User: A phenylalanine near the start of my target, a DUF7273 domain-containing protein from Caudoviricetes, sits surrounded by nanobody side chains. What else makes up the site?

Target: MSFHGTEHDARHDISNELWTVSELLDAEGNASAARDARDAAVNVAHGVISVNRGIKAICKYENLLEGN

Starting nanobody: QVQLVESGGGSVQAGGSLRLSCAASGYISSIYTMGWFRQAPGKEREGVAALNTINGGTYYADSVKGRFTVSLDNAKNTVYLQMNSLKPEDTALYYCAASERLAALRLNEELFDYWGQGTQVTVSA

In silico complex, binder last:
């Protein structure tokens, strides 16, 4: 048993987390950041941006939520 | 369904080093962030260091940068905290924590779902 398994697609997990953050941003009324997070989700899933860039994007958009 | 067990705590003189270990077991394939937190007597628990399990990228609190290193041995499912140049203010109960969220890499305690029991580190002047 390992941390993310042998058949795990990190790009899909990163994309899903960006999508979750985008929904939270929409709920706060930050439609511009929500759209940007969804664009990043699509781009990481399709290989347009790297896994590393996708992880940084998660942290960036999470930091824009209220209380940051 | 995730168990975390810390070890390696103890007493050292200021300037010394210790390495903490955190053995992870159970359903760990969903864990994307491993973190170290610490709590000194009378103080709030604070984030120390974190690592993502995808490529090992790290994040450190300003107070430990350059002195502490977090690392992962994927073969052993174990996260380490190498603590060098220890100071009396590093004295605390140190906790390993795990999150299913990559966003937890910035040491947001609320995003960590699983916690170990803690291991004591005492640094004497």
């Amino acid at each position: 048993m390992s941390f993310h398994g042998t058949e795990h697609d990190a790009r899909h997990d990163i994309s899903n987390e960006l999508w979750t953050v985008s929904e939270l941003l929409d709920a706060e009324g930050n439609a511009s950041a929500a759209r940007d997070a969804r664009d990043a989700a699509v781009n990481v899933a399709h290989g347009v941006i790297s896994v590393n860039r996708g992880i940084k994007a998660i942290c960036k958009y999470e930091n824009l939520l209220e209380g940051n | 369904q995730v168990q975390l067990v810390e070890s390696g705590g103890g007493s050292v003189q200021a300037g010394g080093s210790l390495r903490l270990s955190c053995a992870a077991s159970g359903y760990i394939s969903s864990i994307y962030t491993m973190g170290w937190f610490r709590q000194a007597p009378g103080k709030e628990r604070e984030g120390v260091a974190a690592l993502n399990t995808i490529n090992g990228g790290t994040y450190y609190a300003d107070s430990v940068k350059g002195r502490f290193t977090v690392s992962l041995d994927n073969a052993k499912n174990t996260v380490y905290l190498q603590m060098n140049s220890l100071k009396p203010e590093d004295t605390a109960l140190y906790y390993c924590a795990a999150s299913e969220r990559l966003a937890a890499l910035r040491l947001n305690e609320e995003l960590f779902d699983y916690w170990g029991q803690g291991t004591q580190v005492t640094v004497s002047a």

Reply: That residue is the target's F3, in an N-terminal loop. The nanobody's A24, I28, I31, M34, T53 and L72 gather around it, while CDR3 lies against helices carrying the target's E17, I58, C59 and E62. Numbering runs sequentially along each chain. Every structure and binding effect here is computed, with nothing measured.

User: The binder's R106, in CDR3, rests on the target's C59. Does R106Y help, hurt or do nothing?

Reply: It is predicted to hurt badly. The mutant has no reliable docked position. A rigid ring may fit poorly where flexible arginine can bend along the helix.

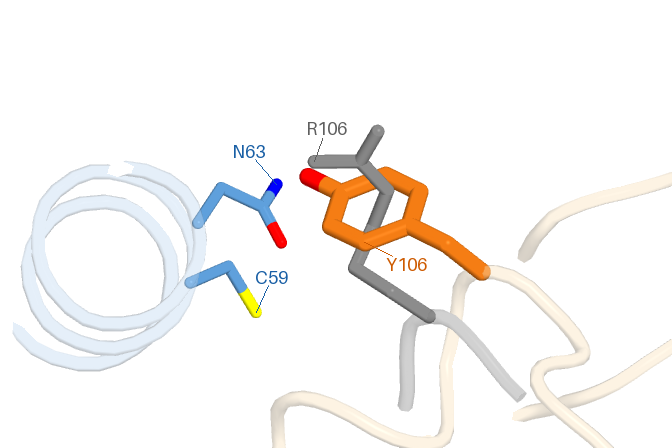
R106Y beside the target's C59 and N63, with the old side chain gray, the new one orange and target residues blue. Each close-up shows one of several predicted models, with close polar atoms joined by dashes; a bond that most other predictions lack is treated as absent in the text.

User: R101, also in CDR3, lies against the target's E17 and forms salt bridges with E17 and E62. Would R101Y improve on the working design?

Reply: No, the prediction is a major setback, with no dependable placement. Lost charge is one possibility, but the broad ring may simply suit this spot less than a slender chain.

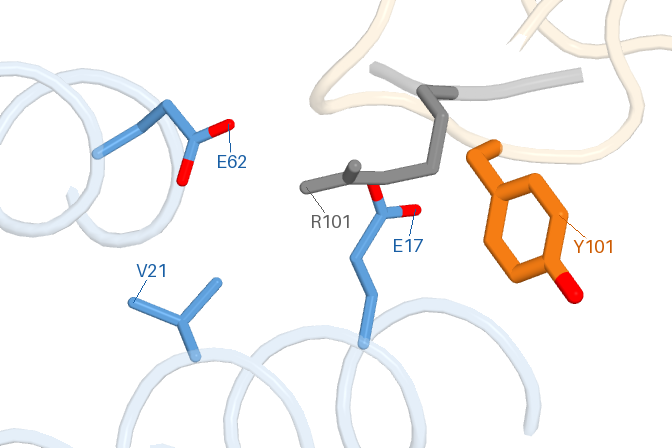
R101Y near the target's E17, V21 and E62.

User: Y27 in CDR1 makes no steady target contact. Would Y27H tighten or loosen the grip?

Reply: Loosen it, by prediction, and the binding mode becomes uncertain. The contacts don't explain why.

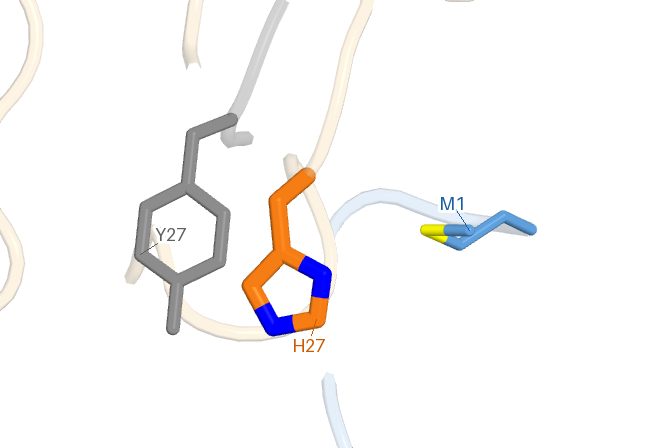
Y27H beside the target's M1.

User: I54 in CDR2 touches the target's A10 and I14. How does I54H rate?

Reply: It hurts severely in the model, leaving no trustworthy pose. Histidine's polar ring may be a poor partner for this hydrophobic patch.

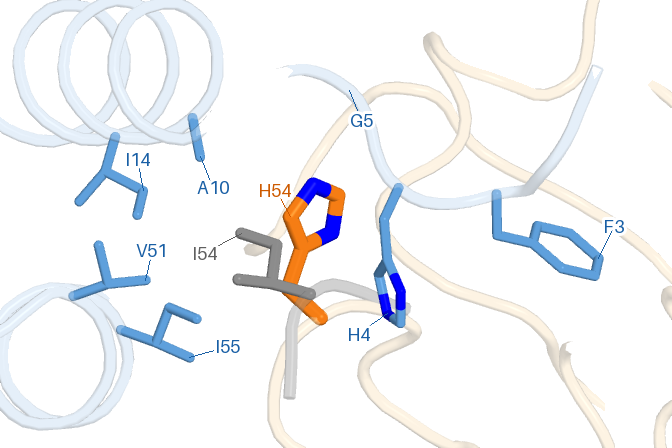
I54H among target residues including A10, I14, V51 and I55.

User: In CDR1, S29 bonds backbone to backbone with the target's F3 and touches H4, while S30 only grazes F3. Is combining S29G and S30K with R106Y, at the C59 contact, an improvement?

Reply: No, a large predicted setback, without a convincing complex. R106Y did that alone, so the CDR1 mutations can't be judged separately.

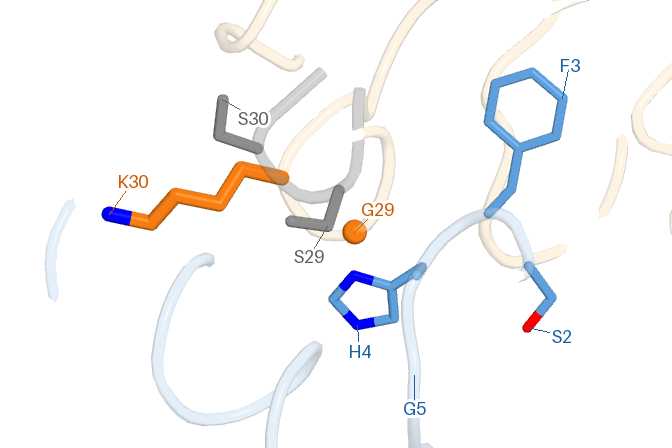
S29G and S30K along the target's S2, F3, H4 and G5.

User: M34 in CDR1 contacts the target's F3. Does M34I firm up or weaken the hold?

Reply: The modelled hold tightens, and this becomes the working design. I34 still meets F3, while the binder's Y27 now reaches the target's M1 and L111 reaches E62. A stiffer, branched side chain may shape the pocket around F3 better.

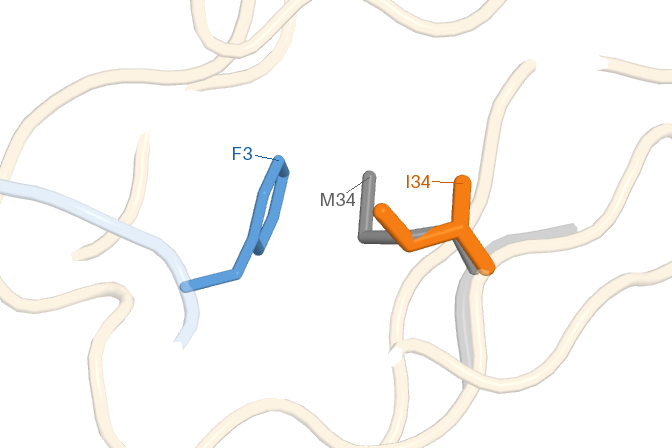
M34I next to the target's F3.

User: Take that L111, in CDR3, against the target's E62. Is L111Y helpful, harmful or neutral?

Reply: Very harmful, as computed. Tyrosine keeps the contact and adds a hydrogen bond to E62, and the binder's I54 gains the target's I55. But I28 loses the target's M1, and R101 no longer lies against E17. The larger ring may shift the fit at a cost the new bond can't repay.

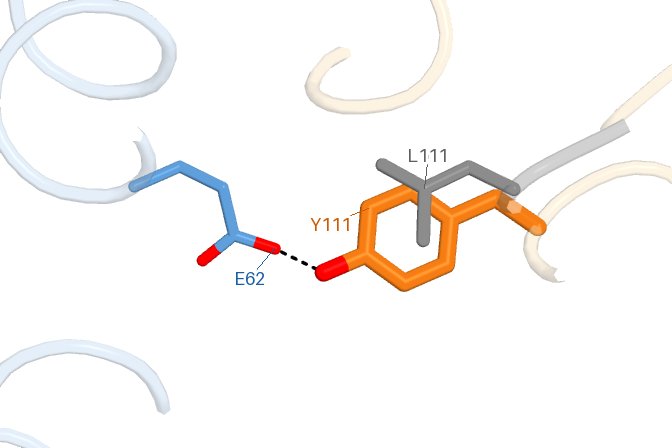
L111Y beside the target's E62.

User: L102 in CDR3 touches the target's I55 and I58, and its backbone hydrogen-bonds to E17. Would L102V be a step up?

Reply: Yes, a predicted improvement, and it is carried forward. Valine keeps those contacts. The binder's I54 moves from the target's A10 and I14 to V51 and I55, the binder's N52 meets I55, and R106 leaves C59. The shorter side chain may let neighboring loops settle against that helix.

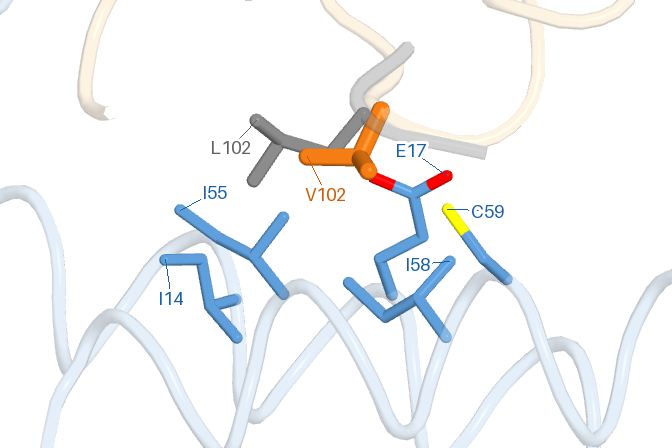
L102V among the target's I14, E17, I55, I58 and C59.

User: With V102 holding those same contacts, would V102A tighten or loosen things?

Reply: It should loosen them greatly, going by the prediction. Alanine keeps E17 and I58 but loses the target's I55. Elsewhere, the binder's Y32 and T53 gain contacts, but I54 loses V51 and S29 loses a backbone bond to the target's G5. Alanine probably underfills a space that valine fits.

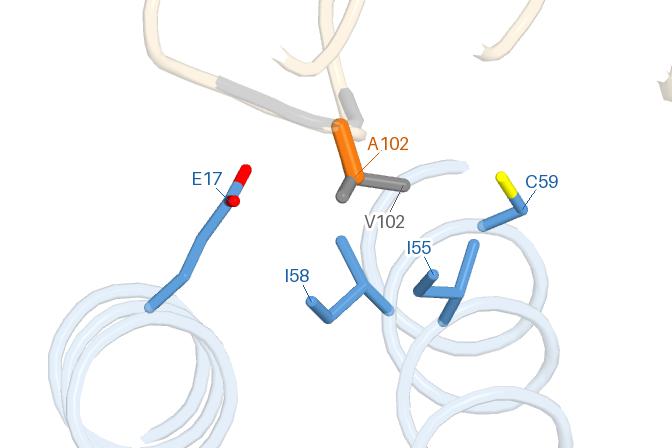
V102A near the target's E17, I55, I58 and C59.

User: I31 in CDR1 presses against the target's F3. What is the verdict on I31S?

Reply: The calculation says it hurts badly, and no clear docking emerges. Small, polar serine likely removes part of the hydrophobic wall around F3.

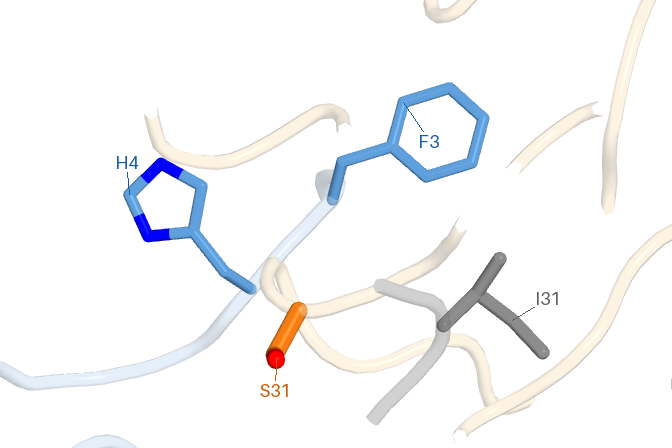
I31S laid onto the earlier design's pose, with the target's F3 and H4.

User: Would I31Y, at the same F3 contact, beat the working design?

Reply: No, it is a steep computed setback, also without a settled pose. Tyrosine may crowd F3, so the position seems to need a medium-sized hydrophobic residue.

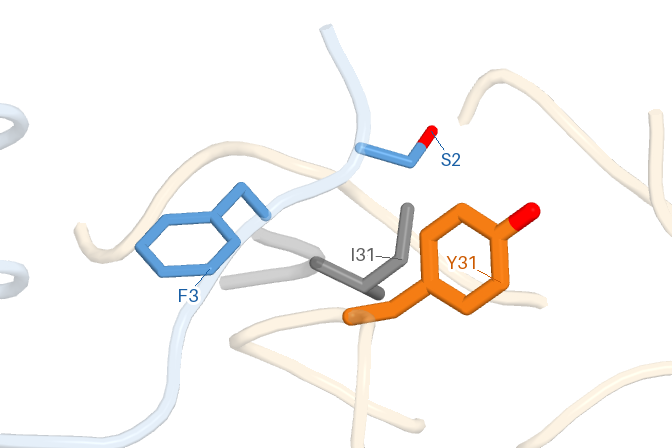
I31Y beside the target's S2 and F3.

User: R101 now lies against the target's E17 and forms a salt bridge with it. Does R101K strengthen or weaken the grip?

Reply: Likely neither: the prediction is about level, so arginine stays. Lysine keeps the contact without the salt bridge, suggesting that the chain's fit matters more than the charge pairing.

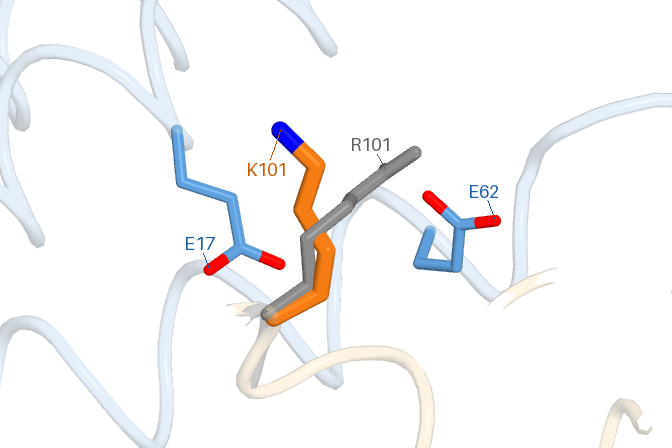
R101K near the target's E17 and E62.

User: Y32 in CDR1 touches the target's H4 and D13 and hydrogen-bonds to D13. Does Y32R help, hurt or neither?

Reply: It is expected to hurt greatly. Arginine forms a salt bridge with D13 but loses H4. The binder's S29 loses its bond to the target's G5, and I54 trades H4 and V51 for A10 and I14. The flat ring may brace the target's loop in a way arginine cannot.

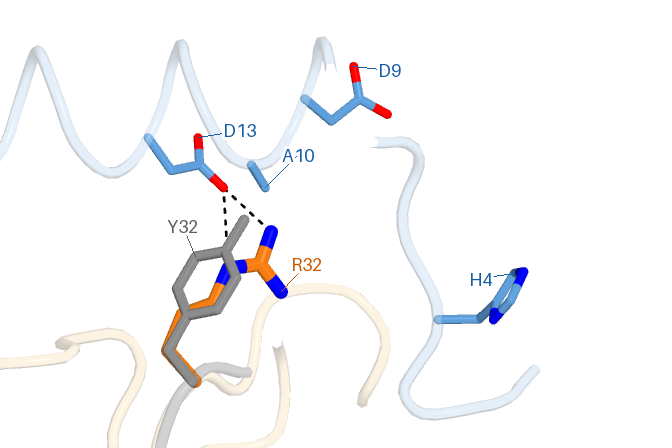
Y32R among the target's H4, D9, A10 and D13.

User: I54 touches the target's H4, V51 and I55, R101 pairs with E17, and E110 in CDR3 has no steady contact. Would I54Y, R101L and E110D together be an upgrade?

Reply: Yes, a predicted improvement, and all three enter the working design. Y54 keeps isoleucine's partners and adds the target's A10. L101 rests on E17 without a salt bridge, D110 still has no steady contact, and Y32 gains the target's I14. Tyrosine may span the hydrophobic patch better than isoleucine or the smaller, more polar histidine, but no single mutation can take the credit.

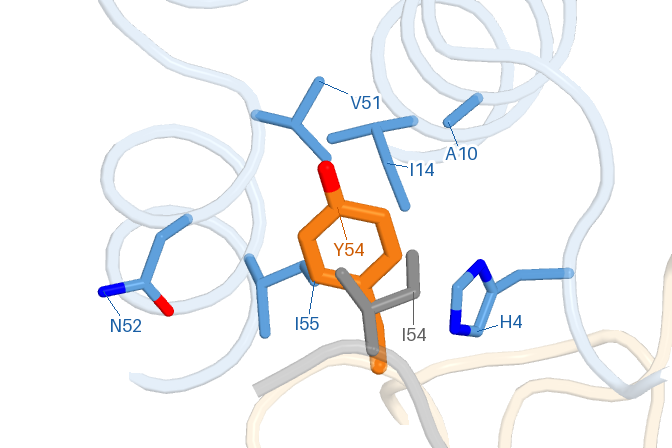
I54Y among the target's H4, A10, I14, V51, N52 and I55.

User: The binder's N52, in CDR2, just brushes the target's I55. Tighter or looser with N52M?

Reply: Much looser in the model, with no credible placement. So light a contact doesn't explain that, though methionine may be too long for the space.

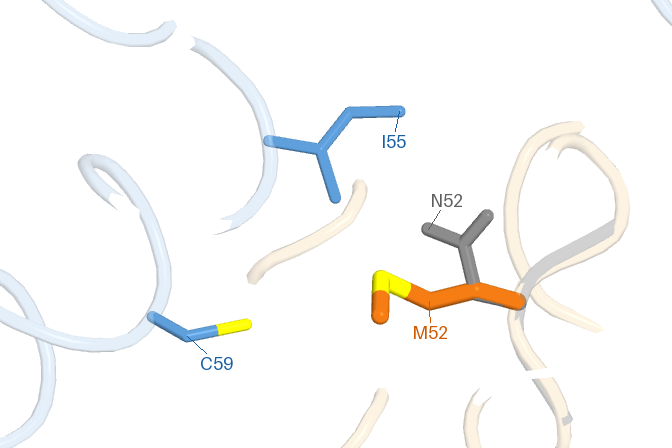
N52M laid onto the earlier design's pose, near the target's I55 and C59.

User: Y32 now touches the target's I14 as well as H4 and D13, still hydrogen-bonding to D13. How does Y32R rate here?

Reply: It again hurts heavily, by prediction. Arginine keeps only a salt bridge to D13. The binder's T53 gains a backbone bond to the target's H4, but S29 again loses its bond to G5. Charge pairing apparently can't replace the ring's packing.

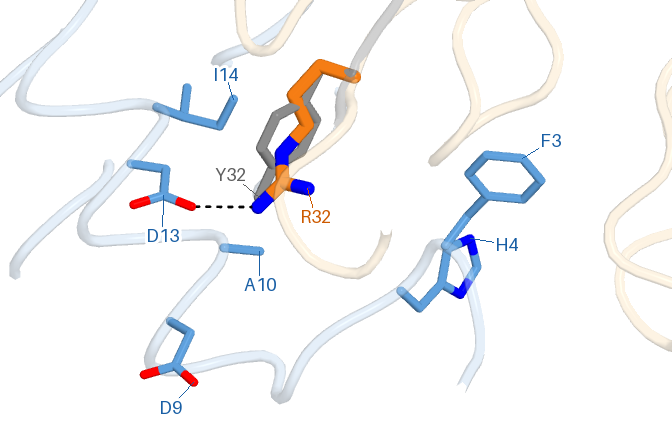
Y32R with target residues including H4, D13 and I14.

User: The binder's Y27 touches the target's M1, N55 in CDR2 hydrogen-bonds to the target's N52, and L101 rests on E17. Would Y27E, N55K and L101E together make a better binder?

Reply: No, a large predicted setback, with no reliable pose. Glutamate at 101 could repel E17, and the other mutations could disrupt their own contacts, but their effects can't be separated.

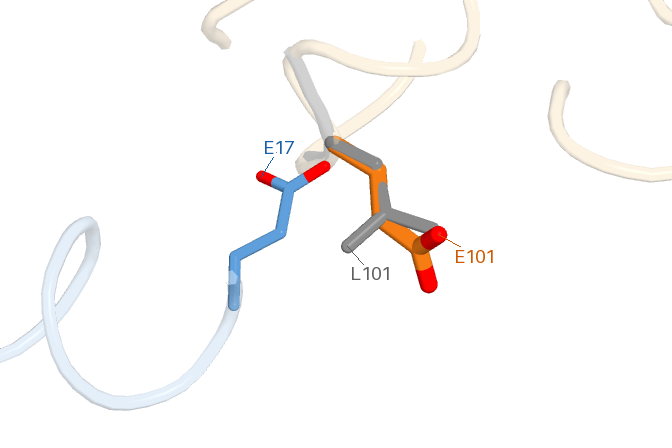
L101E laid onto the earlier design's pose, beside the target's E17.

User: Which design comes out best overall?

Reply: The one carrying M34I, I54Y, R101L, L102V and E110D. It is predicted to bind far better than the start, with a confidently modelled interface.

Final nanobody: QVQLVESGGGSVQAGGSLRLSCAASGYISSIYTIGWFRQAPGKEREGVAALNTYNGGTYYADSVKGRFTVSLDNAKNTVYLQMNSLKPEDTALYYCAASELVAALRLNEDLFDYWGQGTQVTVSA

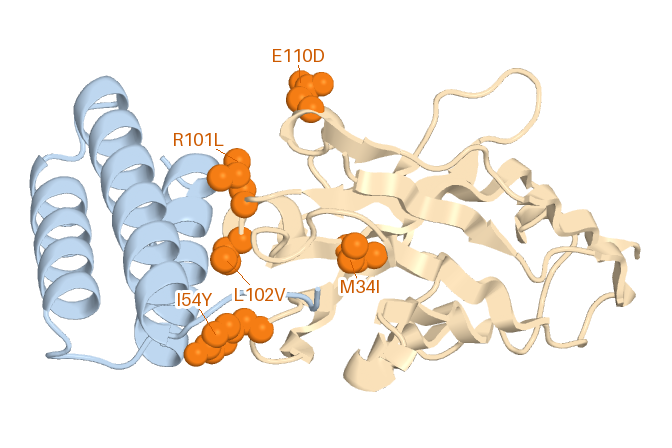
The whole final complex, with the target pale blue, the binder pale orange and side chains that differ from the start as orange spheres.

User: So what does this target want from a binder?

Reply: The predictions favor a snug hydrophobic pocket for the target's F3, with isoleucine at binder positions 31 and 34, supported by A24, I28, T53 and L72. The binder's S29 secures the same loop through backbone bonds, and tyrosine at 32 links the target's H4, D13 and I14.

On the helices, they favor valine at 102 against the target's I55 and I58, with the backbone of 102 and 103 bonding to E17. Position 54 suits a largely hydrophobic side chain, and 101 tolerates arginine, lysine or leucine, though Y54 and L101 appear only together, alongside D110. The binder's R106 stays, finishing in a salt bridge with the target's E66.

They disfavor tyrosine at 31, 101, 106 and 111, histidine at 27 and 54, methionine at 52, and shrinking 31 to serine or 102 to alanine. Above all, they argue against giving up a good fit for a new hydrogen bond or salt bridge.